# Editing a minibinder against a Flavobacterium histidine kinase

A phenylalanine sits among the aspartates and glutamates of one helix in a histidine kinase from Flavobacterium, offering an aromatic ring on an otherwise acidic surface. Beside it runs a stretch of nonpolar residues flanked by lysines. Together they form the target site for a helical minibinder of 72 residues.

Target sequence: MTNLTIFYTDDDEDDLSFFEDAVESLPEKIQLKTYNGGDKLLVAIYNPPPTPHVVFLDLNMPGKNGFDVLTELRNSEKKDIPVIIFSTSNEPGIIEKCRLLGANLFITKPVLMKDIVKSIEHALRINWKEFVPDTKNFVYKS

Starting binder: RRLRIDDPRDRERLVRAVRRFARVAAAQGMSPEEAEELLQEYLAERFGDVEFDLRDNPALRQFVAEYRRLRQ

Co-folded model of the target and the binder:
């Protein structure tokens, strides 16, 4: 009934599979949908059901990259969907760009699955309606 | 355990997993020694308890070669 739905988009099949394994290890009932490109993510967002409770979005994808997706979402009727950037980058300029474009949280991809699990658990505890990103709370490090 | 090292598809899964590990570890600035120690834990999480021998494990050989290249 109150299953949480997560969308995750990444062009790297190993990252998609690793994230899927992390979600399967969680005790919560989560509906996970994965997409291997930004266009496919956007089609899914614009054609519910399901509607994601939160989106994990990789930055570096061919074609429509994570910045393009974020920008389009924030200029659409789906502008309020929570978006977590999930990226190997830890460059401050990239992080700040994501914050200014309207991402809700930035997570540098952890190496180990246990840390991906912690990151998902953190995201599930956030009340996105009350969460206001600032320079102190925008980056999560597991 | 789902990984069968004698299966070509499972060997390819292992190679891709090691490549991901190398990219993430390098992005975090890990020394080669730190990365090698963590690699075993990473592979165990991903594929279960699999015994690896550097002489007989192309994924570990590829990791060492690729990681040294990235550090130069």
């Amino acid at each position: 009934m109150t299953n949480l739905t997560i969308f995750y988009t990444d062009d790297d099949e190993d990252d998609l599979s690793f994230f899927e394994d992390a979600v399967e290890s969680l005790p919560e009932k989560i509906q996970l949908k994965t997409y291997n490109g930004g266009d496919k993510l956007l089609v899914a967002i614009y054609n519910p059901p399901p509607t994601p409770h939160v989106v994990f979005l990789d930055l570096n994808m061919p074609g429509k990259n994570g910045f393009d997706v974020l920008t389009e979402l924030r200029n659409s009727e789906k502008k309020d969907i929570p978006v977590i950037i999930f990226s190997t980058s830890n460059e401050p300029g990239i992080i700040e760009k994501c914050r200014l474009l309207g991402a809700n949280l930035f997570i540098t991809k952890p190496v180990l699955m246990k840390d991906i699990v912690k990151s998902i658990e953190h995201a599930l505890r956030i009340n996105w309606k009350e969460f206001v990103p600032d320079t102190k709370n925008f980056v999560y490090k597991s | 355990r789902r990984l069968r090292i004698d299966d070509p598809r499972d060997r390819e899964r292992l190679v891709r997993a090691v490549r991901r590990f190398a990219r993430v570890a390098a992005a975090q600035g890990m020394s080669p020694e730190e990365a090698e120690e963590l690699l075993q834990e990473y592979l165990a999480e991903r594929f279960g308890d699999v015994e690896f021998d550097l002489r007989d494990n192309p994924a570990l050989r590829q990791f060492v070669a690729e990681y040294r290249r990235l550090r130069q």

All structures here are computed, so every effect on binding is a prediction rather than a measurement. Each variant is compared with the parent, the best design so far, and edits always refer to the binder.

At the start, the binder's first helix directs R16, R20 and R23 toward target D14, D15 and D12, respectively. Its second helix lies along target V111 to K114 and also reaches target F18 and D21.

## R16N and R20F

Replacing two first-helix arginines through R16N and R20F is expected to hurt binding. In the parent, binder R16 forms a salt bridge with target D14, while binder R20 pairs with target D15, rests against F18 and hydrogen-bonds to the backbone of P110 and V111. The variant cannot be placed reliably on the target. Lost charge pairing is a plausible cause, though the two edits cannot be separated.

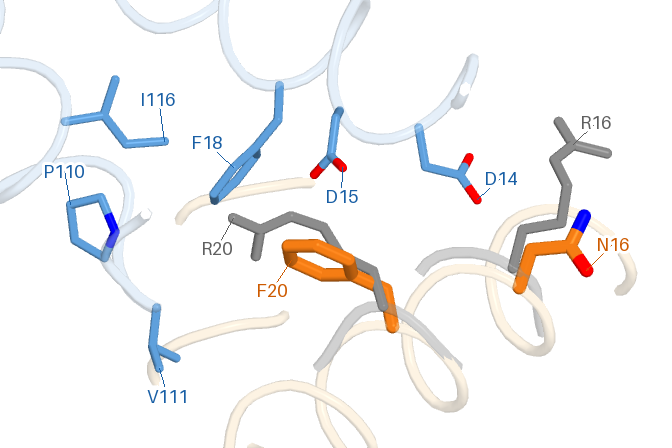
R20F and R16N overlaid on the parent's pose near target D14, D15, F18, P110 and V111, with old side chains gray, new ones orange and target residues blue. The close-ups each come from a single predicted structure, whose polar contacts are dashed; the text goes by what most predictions agree on, which may be fewer bonds.

## A17L and Y42R

The pair A17L and Y42R is also expected to hurt. Binder A17, in the first helix, has no consistent partner, whereas Y42, in the second, lies against target F18 and L112. The new binding arrangement is uncertain. Leucine may crowd the interface, or arginine may be a poor substitute for a ring on this nonpolar patch.

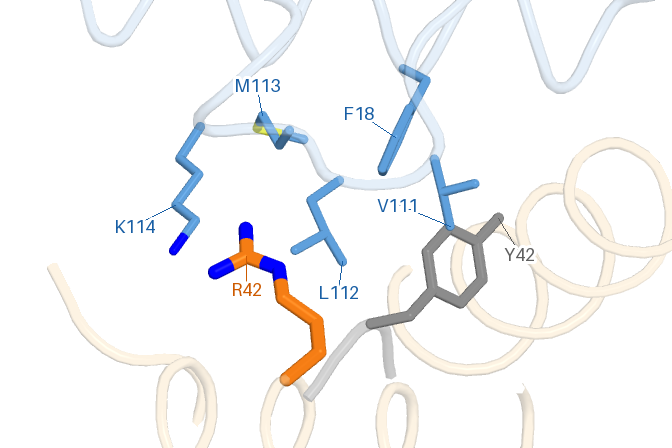
Y42R beside target F18, V111, L112, M113 and K114.

## A25K

On its own, A25K is expected to hurt. The binder's first-helix alanine only grazes target V111, and no dependable complex emerges with lysine. A long, charged side chain may be hard to accommodate so close to the valine.

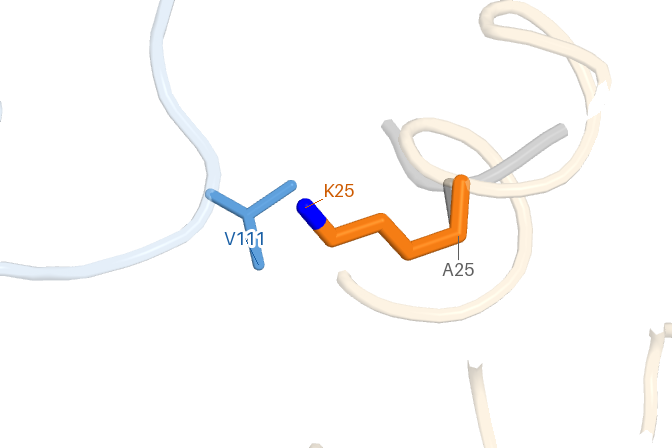
A25K overlaid on the parent's pose beside target V111.

## R16F and R20K

Together, R16F and R20K are expected to hurt. Phenylalanine cannot keep the salt bridge to target D14, and lysine, though still positive, offers fewer hydrogen-bond donors to target D15 and the P110 and V111 backbone. With the variant's position unresolved, either loss could be responsible.

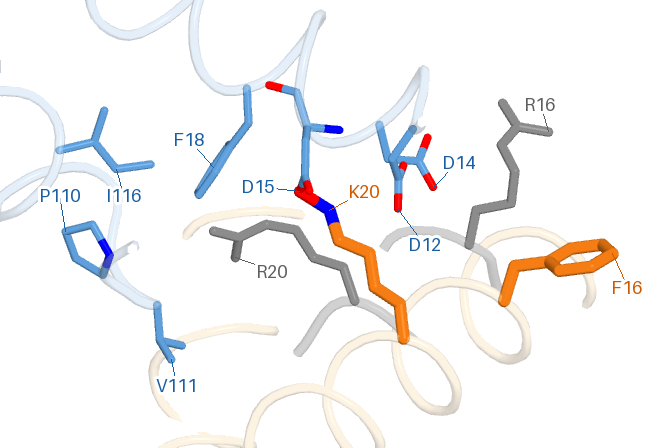
R20K and R16F with target D12, D14, D15, F18, P110 and V111.

## R20F

Made alone, R20F is expected to hurt, so the edit is unfavorable even with binder R16 intact. A ring could in principle pack against target F18, but it cannot reproduce arginine's salt bridge to target D15 or its backbone hydrogen bonds. No reliable placement results, suggesting that these polar contacts matter.

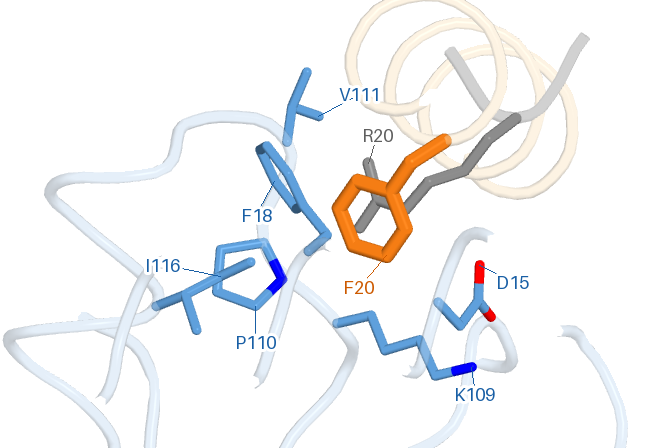
R20F among target D15, F18, K109, P110 and V111.

## R46Y

R46Y is expected to leave binding about the same. In the second helix, binder R46 touches target F18 and forms a salt bridge with D21. Tyrosine keeps the F18 contact, hydrogen-bonds to D21 and packs against both D21 and target M113. Elsewhere, binder R13 gains a salt bridge to target D21, while binder E45 leaves target L112. The gains and losses appear to balance, and the parent is retained.

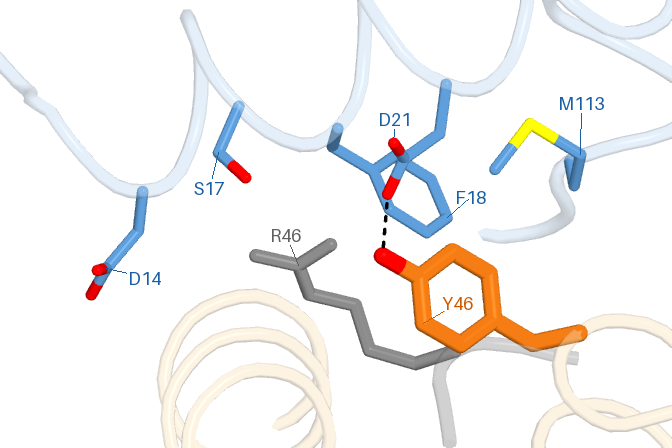
R46Y with target D14, S17, F18, D21 and M113.

## R20K

The single edit R20K is expected to hurt. Charge is preserved, yet the binder no longer settles into a clear position. The likely difference is arginine's flat, branched guanidinium group, which can engage target D15 and the backbone of P110 and V111 at once, an arrangement difficult for lysine's single amine.

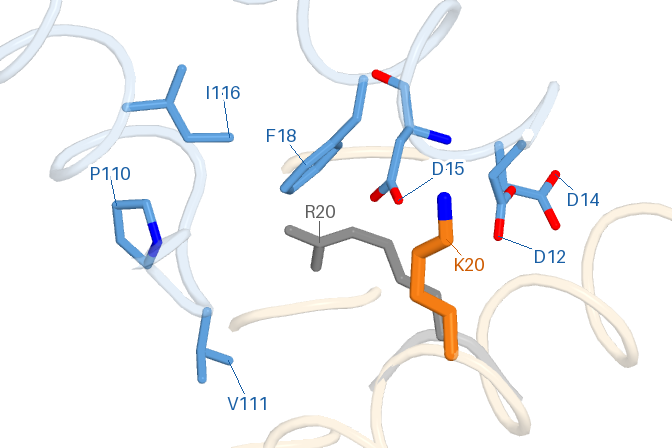
R20K overlaid on the parent's pose near target D15, F18, P110 and V111.

## E41D

Shortening a second-helix side chain through E41D is expected to help. Binder E41 lies against target L112 and pairs with K114, whereas D41 has no persistent contact. Binder E45 also loses its contacts with target L112 and M113.

The gains appear on the first helix, where binder R13 forms salt bridges with target D21 and E24, and binder R16 meets target S17. The local losses do not explain the benefit, but the shorter side chain may let the binder sit better against the acidic helix. This variant becomes the parent.

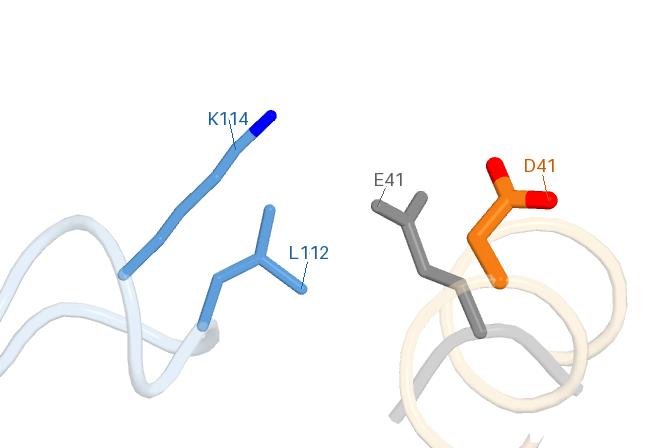
E41D beside target L112 and K114.

## R23M and A27K

Combining R23M with A27K is expected to hurt greatly. In the parent's first helix, R23 pairs with target D12 and D15 despite lying near target K109, and binder A27 brushes target T88. The variant has no trustworthy placement. Methionine relieves the like-charge encounter but forfeits the salt bridges, while the added lysine may bring its own repulsion from K109.

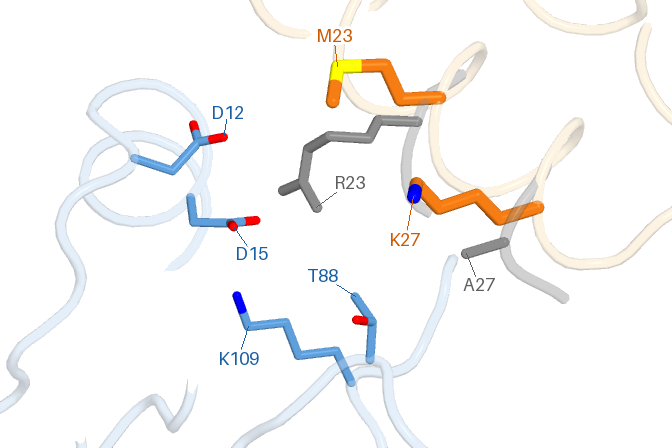
R23M and A27K overlaid on the parent's pose near target D12, D15, T88 and K109.

## R23Y and Y42W

R23Y with Y42W is likewise expected to hurt severely. Tyrosine lacks the charge that binder R23 offers target D12 and D15, and tryptophan may be too bulky where binder Y42 meets target F18 and M113. The complex is too uncertain to distinguish these explanations.

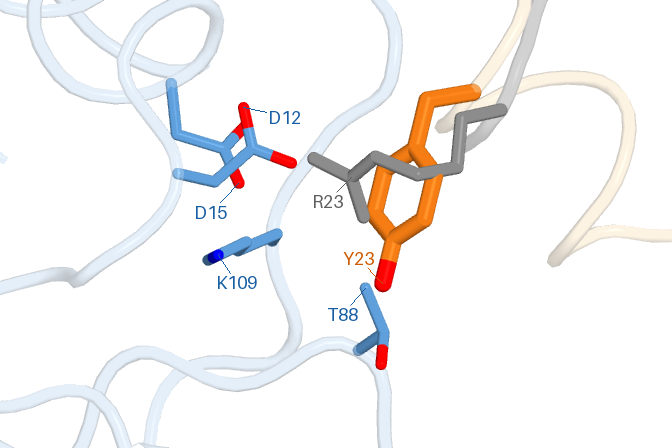
R23Y with target D12, D15, T88 and K109.

## L38A and E45I

The second-helix edits L38A and E45I are expected to help. Binder L38 rests on target L112, whereas alanine only skims V111 and L112. Binder E45 has no stable partner in the parent, but isoleucine packs against target M113 and K114.

Binder D41 now hydrogen-bonds to the backbone of those same residues, and binder F21 reaches target F18, although binder A25 loses target V111. Less bulk at one position and more nonpolar surface at the other may reseat the helix. Neither edit can be credited alone, and both join E41D in the parent.

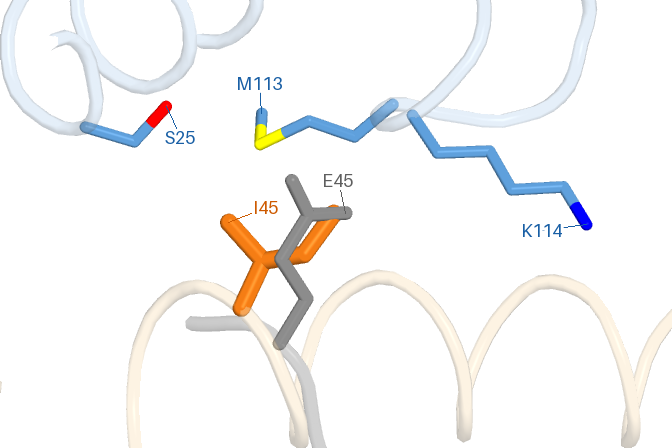
E45I near target S25, M113 and K114, with the old binder overlaid on the new pose.

## R20L

In this parent, R20L is expected to hurt greatly. Binder R20 lies against target D14, D15 and F18 while keeping its salt bridge and backbone hydrogen bonds. Leucine offers only nonpolar surface, and the binding geometry becomes unclear. As with phenylalanine and lysine, the result points to a need for the guanidinium group.

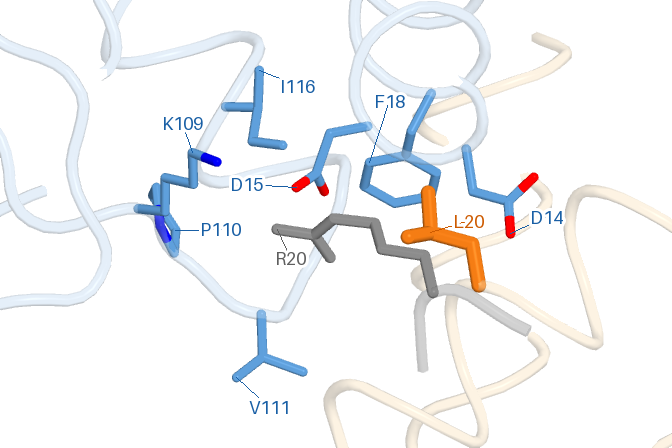
R20L overlaid on the parent's pose near target D14, D15, F18, P110 and V111.

## A44R and R71A

The variant carrying A44R and R71A is expected to hurt binding. These positions, in the binder's second and fourth helices, make no sustained contact with the target before or after editing. The contacts therefore do not explain the result.

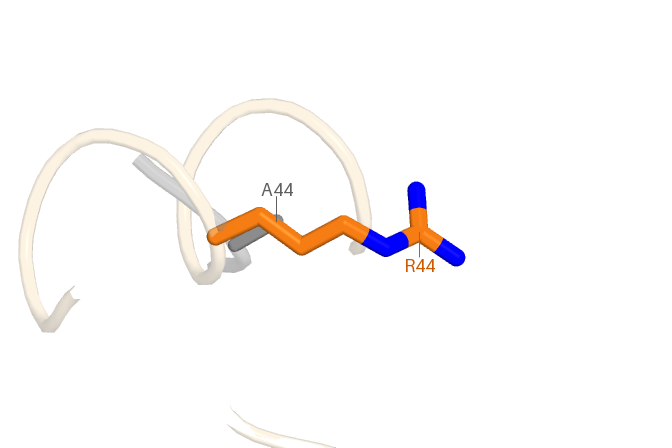
A44R, with no target residue close enough to be drawn.

## A38E and R46F

Introducing A38E and R46F is expected to hurt substantially. Binder R46 now pairs with target D21 and E24 and touches M113, and phenylalanine offers neither its charge nor the hydroxyl of the tyrosine tolerated earlier. Glutamate at binder position 38 would also put a charge beside nonpolar target V111 and L112. Either could account for the lack of a well-defined complex.

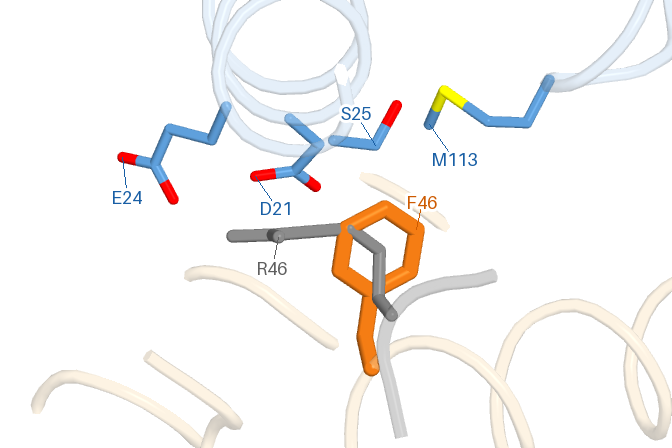
R46F with target D21, E24, S25 and M113.

## R16K and R20K

R16K and R20K together are expected to hurt markedly. The parent's R16 contacts target D14 and S17, while its R20 links target D15 to the loop backbone. Two lysines preserve the charge but give no convincing placement. Because R20K alone is unfavorable in an earlier parent, this variant says little about lysine at position 16.

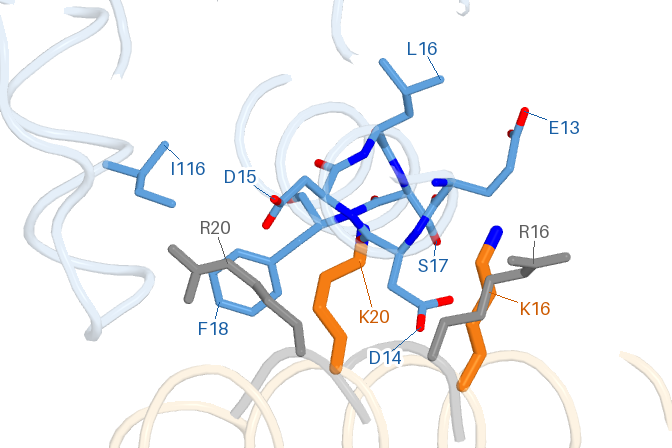
R20K and R16K overlaid on the parent's pose near target D14, D15, S17 and F18.

## R23Y and R46K

Pairing R23Y with R46K is expected to hurt greatly. Binder R23 bridges target D12 and D15, and binder R46 bridges target D21 and E24. Tyrosine removes one charge, and lysine may span two acids less readily than arginine. The new contacts cannot be determined, nor can each edit's share of the loss.

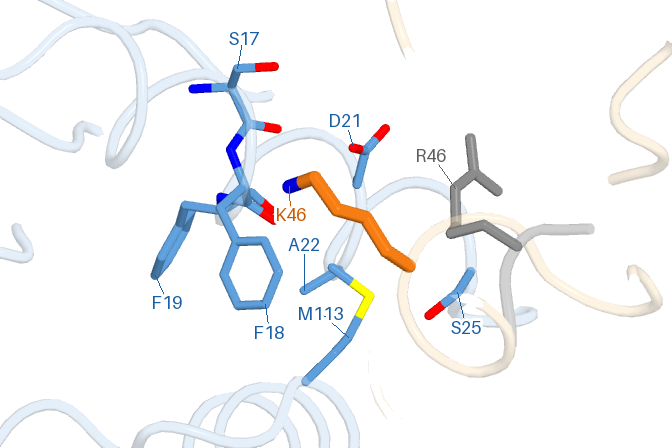
R46K overlaid on the parent's pose near target F18, D21, S25 and M113.

## L3F and A38S

The edits L3F and A38S are expected to hurt severely. Binder L3, in a loop, makes only glancing contact with target D21, as binder A38 does with target V111 and L112. The variant's placement is doubtful. Serine may suit its nonpolar neighbors poorly, but such light contacts do not explain so large an effect.

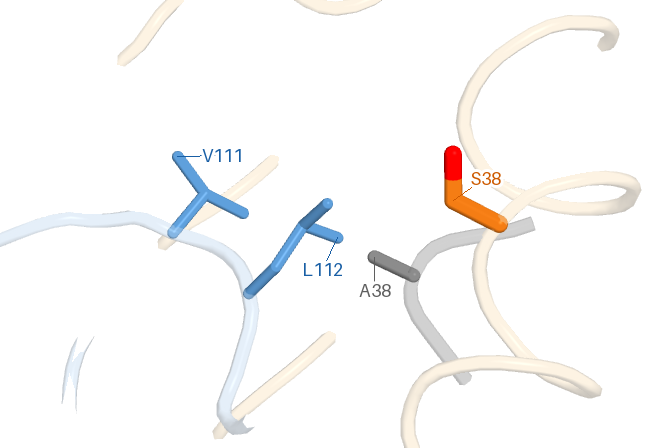
A38S overlaid on the parent's pose beside target V111 and L112.

## F21I and F52A

Together, F21I and F52A are expected to help greatly. In the first helix, binder F21 contacts target F18 and V111, whereas isoleucine keeps only F18. Binder position 52, in the third helix, has no lasting target contact with either side chain. Removing two rings may improve the binder's own packing or its fit, but the contacts do not account for the gain or assign it to one edit. Both are carried forward.

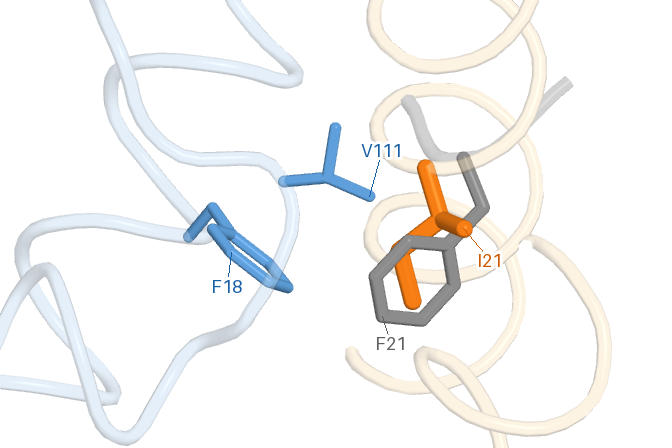
F21I beside target F18 and V111.

## R16T and D41Y

R16T combined with D41Y is expected to hurt greatly. Threonine cannot maintain binder R16's salt bridge to target D14. Binder D41 nestles against target L112 and K114 and accepts backbone hydrogen bonds from M113 and K114, a role that bulky tyrosine probably fills poorly. No clear complex emerges, and either edit may contribute.

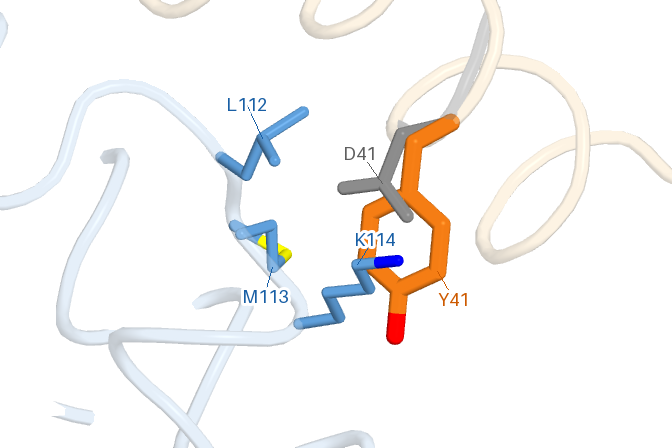
D41Y overlaid on the parent's pose near target L112, M113 and K114.

## The resulting design and the target's preferences

The best design carries F21I, L38A, E41D, E45I and F52A. It is predicted to bind far better than the starting design, and its interface is modeled with confidence.

Final binder: RRLRIDDPRDRERLVRAVRRIARVAAAQGMSPEEAEEALQDYLAIRFGDVEADLRDNPALRQFVAEYRRLRQ

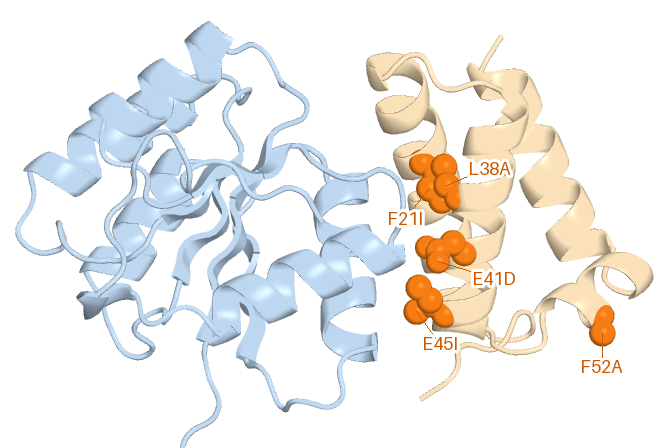
The whole final complex, with the target pale blue, the binder pale orange and side chains that differ from the start as orange spheres.

The predictions favor arginines facing the target's acidic residues. Binder R13 pairs with target E20, D21 and E24, binder R16 and R19 with target D14, and binder R23 with target D12 and D15. The clearest requirement is binder R20, which joins target D15 and F18 to the P110 and V111 backbone. Lysine, leucine and phenylalanine each weaken predicted binding there, whereas the evidence for R16 and R23 comes only from paired edits. Binder R46 pairs with target D21 and E24, although a hydrogen-bonding tyrosine does about as well in the starting design.

Around the nonpolar patch, the models favor side chains of fitting size. Binder A17, I21 and Y42 surround target F18, binder V24 and M30 cover target V111, and binder I45 lies on target M113 and K114. A short aspartate at binder position 41 engages the backbone of the latter pair, while binder Q28 hydrogen-bonds to the backbone of target K109.

The predictions argue against removing the first helix's salt bridges or placing lysine at binder position 25 and, more tentatively, against polar residues at 38 or larger rings at 41 and 42. They favor a binder that holds the acidic helix with arginines, covers F18 and its nonpolar neighbors, and meets the target's exposed backbone with hydrogen bonds.